Target, chorismate mutase from Pseudomonadota: MPKAVKCNSLQDVRDNIDRLDAVIVPLLAERIQYVLQAAQFKETRGDVRIPPRIEFIVDRVRSFAQEEGMDPDMAESIYRHIMEESIAREEVRWDVINED

Starting nanobody, numbered sequentially along the chain: QVQLVETGGGLVQPGGSLRLSCTASGFTSIDLAPYWVRQAPGKGLEWLSGILVEDNHISYARSVKGRFTISRDNAKNTLYLQMNSLQPDDTAVYFCVKTTQNPTTLLDRLYWGQGTQVTVSS

Here is the predicted structure of the unmutated complex.
């Protein structure tokens, strides 16, 4: 991935952060759409949460962080929040699919 | 009918070891994500260790890493938990859980064993 460039002002810093947020949010939006699709393949509401899958993702994200020079603990903390939000919304989606 | 049976629990002194087994019968589908949890007296469920089978990935809770080892024998349809250096706070009912496809509905489902008691006391 490209490294950050040297900024010459606070405005330069903010412009680059704003540019990155415009990339990050669409990627998160796509990610959640795939998570919602998983609900249809699960027999019970409890099947939405799969601890071995959660821990696999955490280990993978920590490895990605280390490769990029990012604090792996920070990356893990962020991704555990992403996964809790994802699980909650998949549970709601599961409820909708299985409502009659 | 699908059934999971845990064995290998019992009473052991601090510092001792036990090996838990969880044998499945009636399964005709691939086991996707088997794992172990425990419930200490008066406490909620604590996840301990699991395997994500497709990815050949094993993970452990921090509280047991280095002391417990999860493994499986596909030919015997059995999940194991080797528990070493046991301490009194490891006292709990231990459950195996398997995620696999229900052969009737073709949907993924969790199956639970009935649990085995582990007591660590001098």
């Amino acid at each position: 991935m490209p490294k950050a460039v040297k900024c010459n002002s606070l405005q330069d810093v903010r412009d680059n952060i704003d540019r990155l947020d415009a990339v990050i949010v669409p990627l998160l939006a796509e990610r959640i759409q795939y998570v919602l699709q998983a609900a249809q393949f699960k027999e019970t509401r409890g099947d939405v949460r799969i601890p071995p899958r959660i821990e696999f993702i955490v280990d993978r994200v920590r490895s990605f962080a280390q490769e990029e020079g990012m604090d792996p603990d920070m990356a893990e903390s962020i991704y555990r929040h992403i996964m809790e939000e994802s699980i909650a919304r998949e549970e709601v989606r599961w409820d909708v699919i299985n409502e009659d | 009918q699908v059934q999971l049976v845990e064995t290998g629990g019992g009473l052991v002194q601090p510092g001792g070891s036990l090996r838990l087994s969880c044998t499945a019968s009636g399964f005709t589908s691939i086991d996707l994500a088997p794992y172990w949890v425990r419930q200490a007296p008066g406490k909620g469920l604590e996840w301990l260790s699991g395997i994500l089978v497709e990815d050949n990935h094993i993970s452990y809770a921090r509280s047991v890493k280095g002391r417990f080892t999860i493994s499986r024998d596909n030919a015997k349809n059995t999940l194991y938990l080797q528990m070493n250096s046991l301490q009194p706070d490891d006292t709990a009912v231990y459950f195996c859980v398997k995620t696999t496809q229900n052969p009737t509905t073709l949907l993924d489902r969790l199956y639970w064993g009935q649990g085995t008691q582990v007591t660590v006391s001098s």

All structures and effects on binding described here were computed, not measured in an experiment.

## Mutant 1: G50->Q

G50->Q, in CDR2 of the starting nanobody, reduced predicted binding. The glycine had only grazed target P52, and the mutant could not be placed on the target with confidence. Glycine has no side chain, so there may have been too little room here for glutamine. The starting design remained the parent sequence.

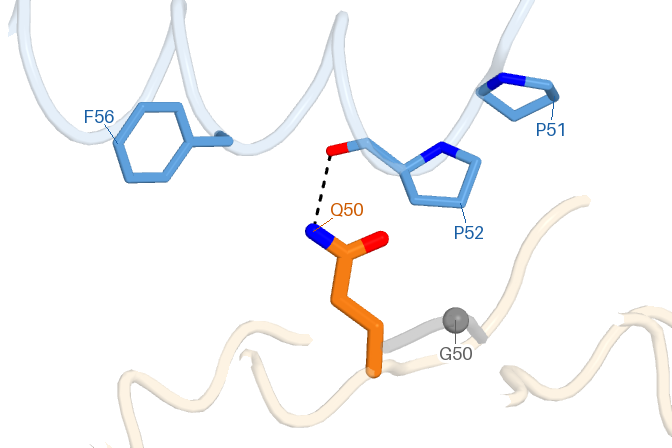
G50->Q with target P51, P52 and F56, showing the old residue in gray, the new side chain in orange and the target residues in blue. Throughout, dashed lines are the polar contacts of just the one model drawn; the text follows the consensus of the predictions, so the two can differ.

## Mutant 2: S59->R + D108->K

Combining S59->R in CDR2 with D108->K in CDR3 gave a poorer predicted binder. Binder S59 had rested against target E55, while the main chain of D108 had hydrogen-bonded to the main chain of target F41 and E43. Both mutations added positive charge and length, but no reliable complex emerged, and neither could be blamed individually. The pair was dropped.

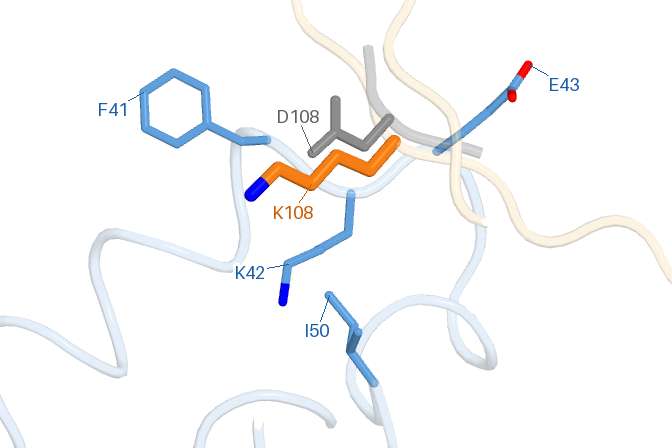
D108->K beside target F41, K42, E43 and I50.

## Mutant 3: H57->Q

With H57->Q in CDR2, the modelled interaction got weaker. The histidine had lain against target F56 and D59 and formed a hydrogen bond to the aspartate. Where the mutant sat was uncertain. Glutamine can also form hydrogen bonds, so the result suggested that the shape of the histidine ring mattered along with its polarity. H57 stayed.

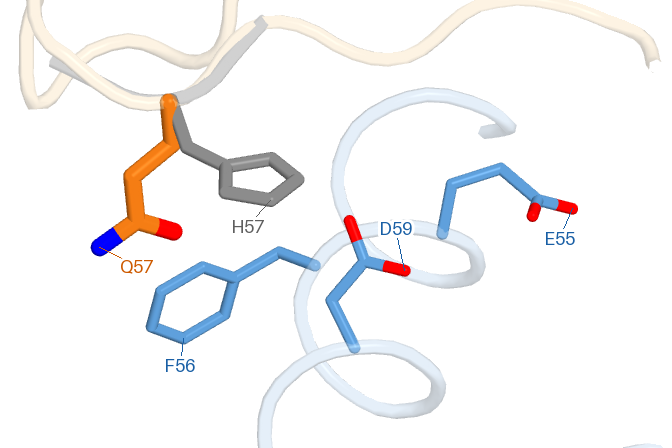
H57->Q laid onto the parent's pose, with target E55, F56 and D59.

## Mutant 4: H57->W

H57->W, at the same CDR2 position, was computed to be unfavorable and was not kept. The prediction gave no dependable picture of the new contacts. Tryptophan offers an aromatic surface and a ring NH, as histidine does, but its larger ring system may have been unable to fit against target F56 while reaching target D59.

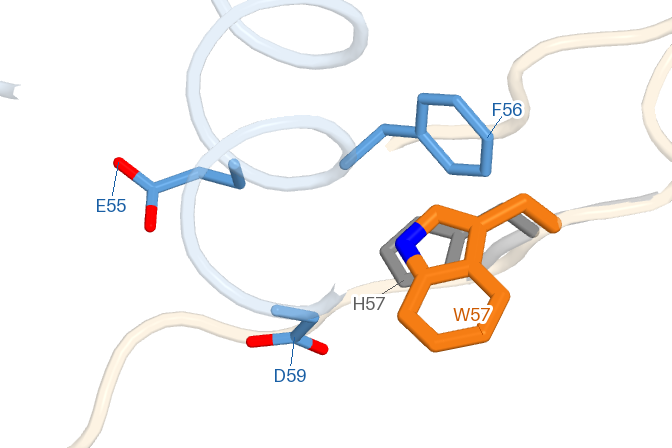
H57->W next to target E55, F56 and D59.

## Mutant 5: H57->K + S59->I

The predicted effect of H57->K + S59->I, both in CDR2, was negative. The original residues had together covered target E55, F56 and D59. Lysine might seem suited to such an acidic patch, yet the mutant had no convincing placement. Losing the ring, or putting a branched hydrocarbon beside target E55, could have been responsible. The parent sequence stood.

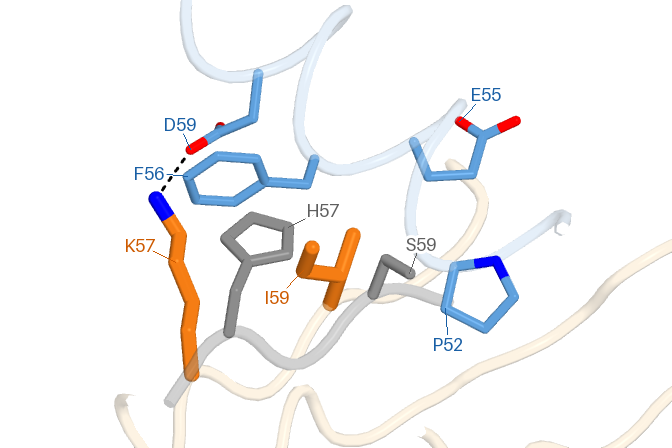
H57->K + S59->I with target P52, E55, F56 and D59.

## Mutant 6: Y35->I + I51->V

Y35->I in CDR1 plus I51->V in CDR2 weakened the modelled interaction, and neither was retained. Binder Y35 had packed against target P51 and P52, whereas I51 had only brushed P52. The new contacts could not be established. Aromatic rings pair well with proline, making the lost tyrosine a plausible cause, although this mutant did not separate the two changes.

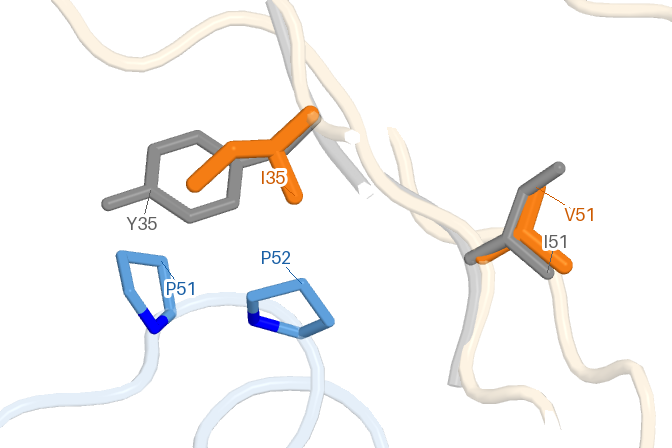
Y35->I + I51->V superimposed on the parent's pose, near target P51 and P52.

## Mutant 7: H57->L + L110->Y

Predicted binding was reduced by H57->L + L110->Y, in CDR2 and CDR3 respectively. In the parent, H57 had hydrogen-bonded to target D59, and L110 had touched target D47 and made a backbone hydrogen bond with it. Leucine's side chain cannot form hydrogen bonds, and tyrosine added bulk at 110, but with no trustworthy structure either explanation remained open. Both mutations were discarded.

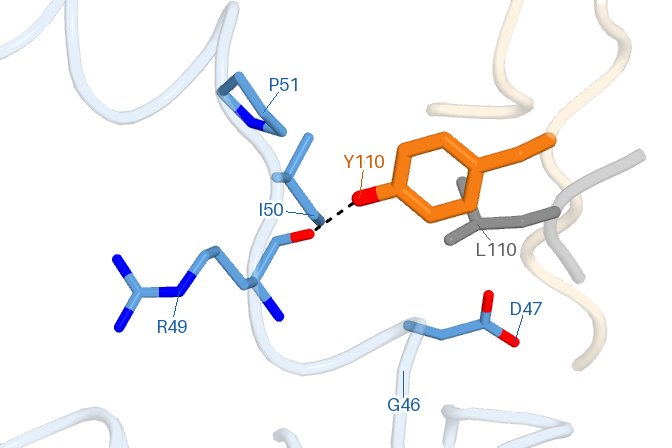
L110->Y among target G46, D47, R49, I50 and P51.

## Mutant 8: R109->P

The CDR3 mutant R109->P was a poorer predicted binder. Arginine had lain along target E43 and formed a salt bridge with it. The mutant's binding geometry was unresolved, but proline lacks the charge for that bridge. It also restricts the backbone, which might have disturbed the neighboring hydrogen bonds from binder position 108. R109 was retained.

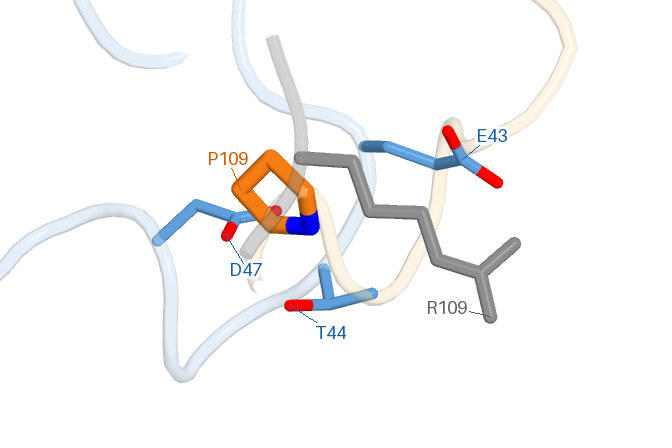
R109->P laid onto the parent's pose, with target E43, T44 and D47.

## Mutant 9: Y35->L

Y35->L, alone in CDR1, had a negative predicted effect and was set aside. No well-defined complex showed whether leucine reached target P51 and P52, as tyrosine had. The result suggested that hydrophobicity alone was insufficient here, and that these prolines were better matched by a broad, flat ring.

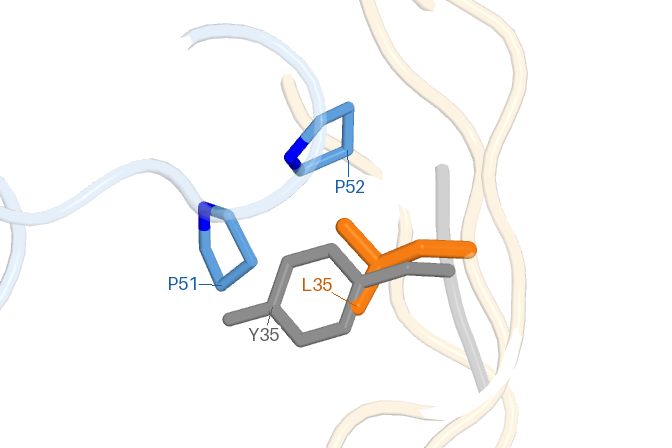
Y35->L beside target P51 and P52.

## Mutant 10: D108->I

D108->I in CDR3 improved predicted binding. Isoleucine preserved the main-chain hydrogen bonds to target F41 and E43 and added packing against target K42. Although lysine ends in a positive charge, much of its side chain is hydrocarbon, which may have suited a nonpolar neighbor.

Elsewhere, binder N102 lost its hydrogen bond to target E43, binder L107 lost contact with target K42, and framework R62 of the binder came close to the like-charged R62 of the target. Despite these apparent costs, the mutant became the parent sequence.

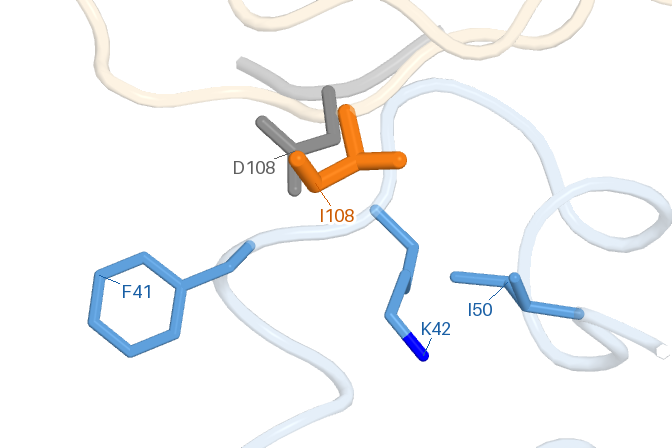
D108->I with target F41, K42 and I50.

## Mutant 11: I108->V

I108->V, in CDR3 of the new parent, was computed to be unfavorable. Valine made the same main-chain hydrogen bonds to target F41 and E43 and still touched K42, so the contacts did not explain the difference. Being one carbon smaller, it may have filled the space less completely. I108 stayed.

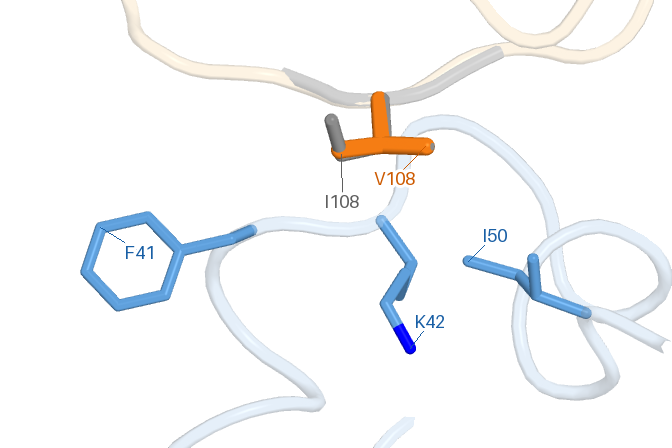
I108->V near target F41, K42 and I50.

## Mutant 12: L52->Q

With L52->Q in CDR2, the modelled interaction got much weaker. Leucine had nestled against target P52, R53 and F56, and the mutant could not be positioned reliably. A proline ring, an arginine stem and a phenyl ring offer a largely nonpolar surface, which probably made a poor home for an amide. The mutation was rejected.

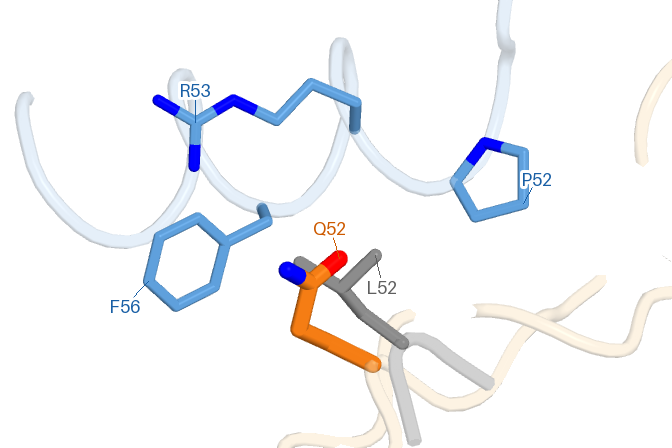
L52->Q with target P52, R53 and F56.

## Mutant 13: D55->E

D55->E in CDR2 produced a better predicted binder. Both the old and new residues leaned on target F56, and the charge was the same, so no new interaction accounted for the gain. Glutamate's extra methylene may have met the ring more comfortably or held the carboxylate farther from it. The parent sequence now carried D55->E + D108->I.

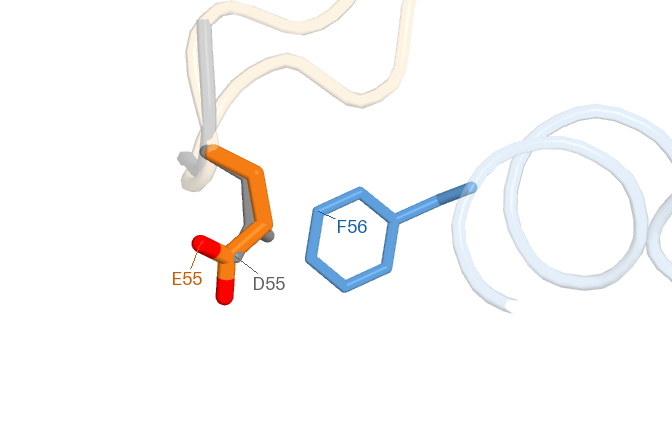
D55->E beside target F56.

## Mutant 14: I108->F

I108->F in CDR3 reduced predicted binding. The main-chain hydrogen bonds to target F41 and E43 survived, but the side chain packed against target F41 instead of K42. Binder R62 also ceased to lie near target R62, which evidently did not compensate. Together with the valine result, this suggested a preference for isoleucine's particular size and shape, and I108 was kept.

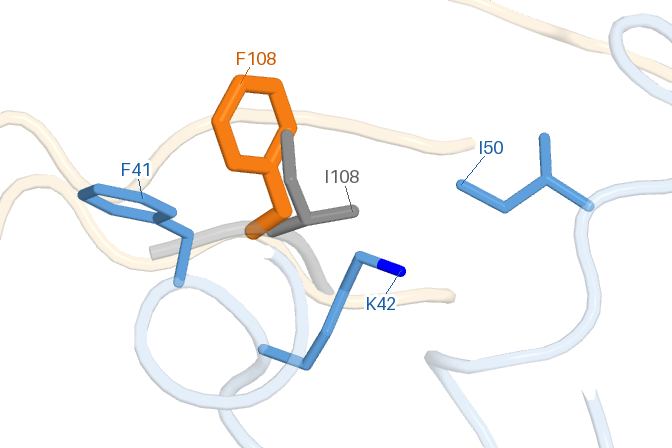
I108->F with target F41, K42 and I50.

## Mutant 15: H57->M

H57->M in CDR2 had a strongly negative predicted effect, leaving the parent sequence as it was. No credible bound arrangement was obtained. Methionine is flexible and largely nonpolar, with neither a ring to set against target F56 nor a side-chain donor for target D59. As with glutamine and tryptophan, the likely shortfall was histidine's combination of compact ring and hydrogen bonding.

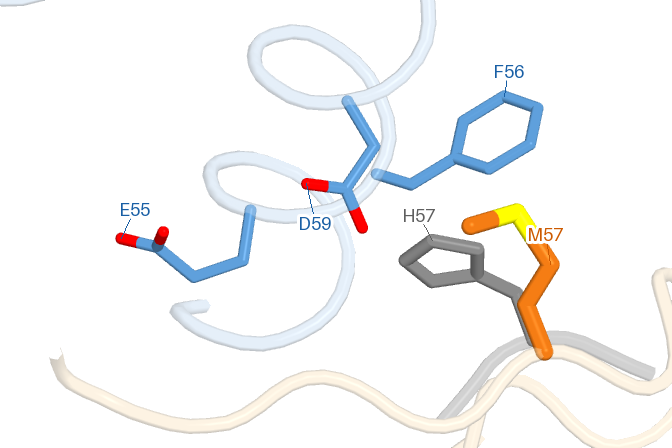
H57->M near target E55, F56 and D59.

## Mutant 16: L52->K + I108->N

L52->K in CDR2 with I108->N in CDR3 made a far poorer predicted binder, which was not carried forward. Its orientation on the target was uncertain. The pair replaced the nonpolar side chains that had met target P52, R53 and F56 at one site and target K42 at the other. Lost hydrophobic packing was a reasonable inference, though each mutation's share was unknown.

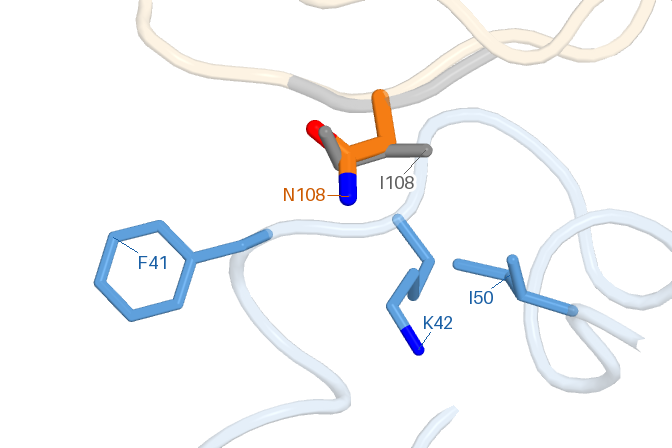
I108->N superimposed on the parent's pose, with target F41, K42 and I50.

## Mutant 17: E55->K + L110->T

With E55->K + L110->T, in the binder's CDR2 and CDR3, the modelled interaction got stronger. Lysine still rested on target F56 despite the charge reversal, perhaps through its hydrocarbon stem. Threonine kept the backbone hydrogen bond to target D47 and exchanged leucine's packing for further hydrogen bonding to that residue, a natural role for a hydroxyl beside a carboxylate. Binder L106 also gained contact with target F41. Neither mutation was tested alone, so the credit belonged to the pair, and both entered the parent sequence.

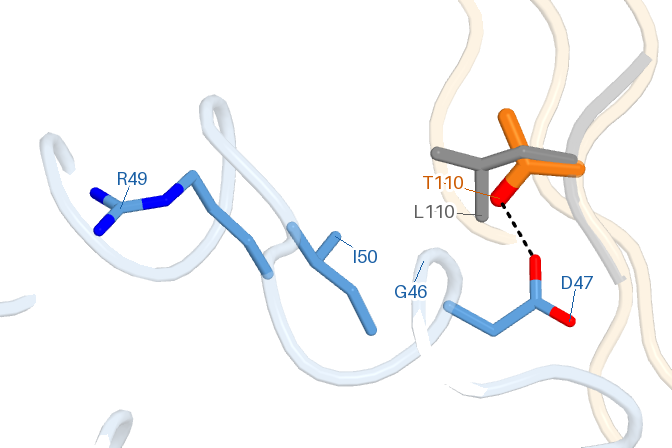
L110->T among target G46, D47, R49 and I50.

## Mutant 18: Y35->N + H57->A

Y35->N + H57->A, in CDR1 and CDR2, was computed to be highly unfavorable. Asparagine touched target P52 but no longer P51, while alanine touched target F56 but lost both the packing and the hydrogen bond with D59. Binder L52 also lost contact with target P52. A new hydrogen bond from binder S59 to target D59 did not make up the difference. Removing both rings probably left this patch loosely packed, and the pair was dropped.

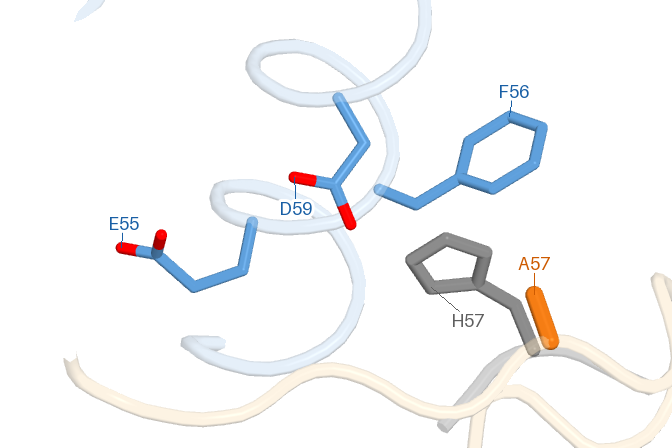
H57->A with target E55, F56 and D59.

## The resulting design and the target's preferences

Mutant 17 was the best overall and a far better predicted binder than the start. It differed from the start by D55->K + D108->I + L110->T, and its interface was modelled with confidence.

Its sequence: QVQLVETGGGLVQPGGSLRLSCTASGFTSIDLAPYWVRQAPGKGLEWLSGILVEKNHISYARSVKGRFTISRDNAKNTLYLQMNSLQPDDTAVYFCVKTTQNPTTLLIRTYWGQGTQVTVSS

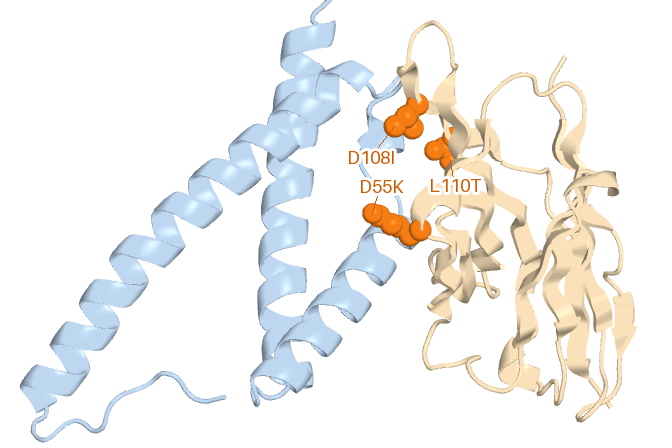
The whole final complex, with the target in pale blue, the binder in pale orange and the side chains that differ from the start as orange spheres.

The predictions favored a binder that engaged two patches. On the helical stretch from target P51 to D59, they favored an aromatic Y35 against the prolines, a nonpolar L52 against target P52, R53 and F56, and H57 spanning target F56 and D59. Every mutant that altered one of these three binder residues had reduced predicted binding. Binder A33, W47 and S59 completed this surface, and glycine was preferred to glutamine at binder position 50. At binder position 55, longer side chains of either charge appeared in improved designs, suggesting that reach toward target F56 mattered more than charge.

Along target F41 to D47, the predictions favored a CDR3 held by backbone hydrogen bonds and supported by well-matched side chains. Binder L106 and L107 lay against target F41, I108 against target K42, and R109 formed a salt bridge with target E43. The small, polar T110 hydrogen-bonded to target D47, although its benefit was seen only alongside binder K55. Outside these patches, binder R62 formed a salt bridge with target E76 while remaining near target R62, an arrangement that no mutation tested directly.

The changes to avoid, by these predictions, were removing the ring at binder position 35, making 52 polar, replacing H57, putting proline at 109, and exchanging I108 for either the smaller valine or the bulkier phenylalanine.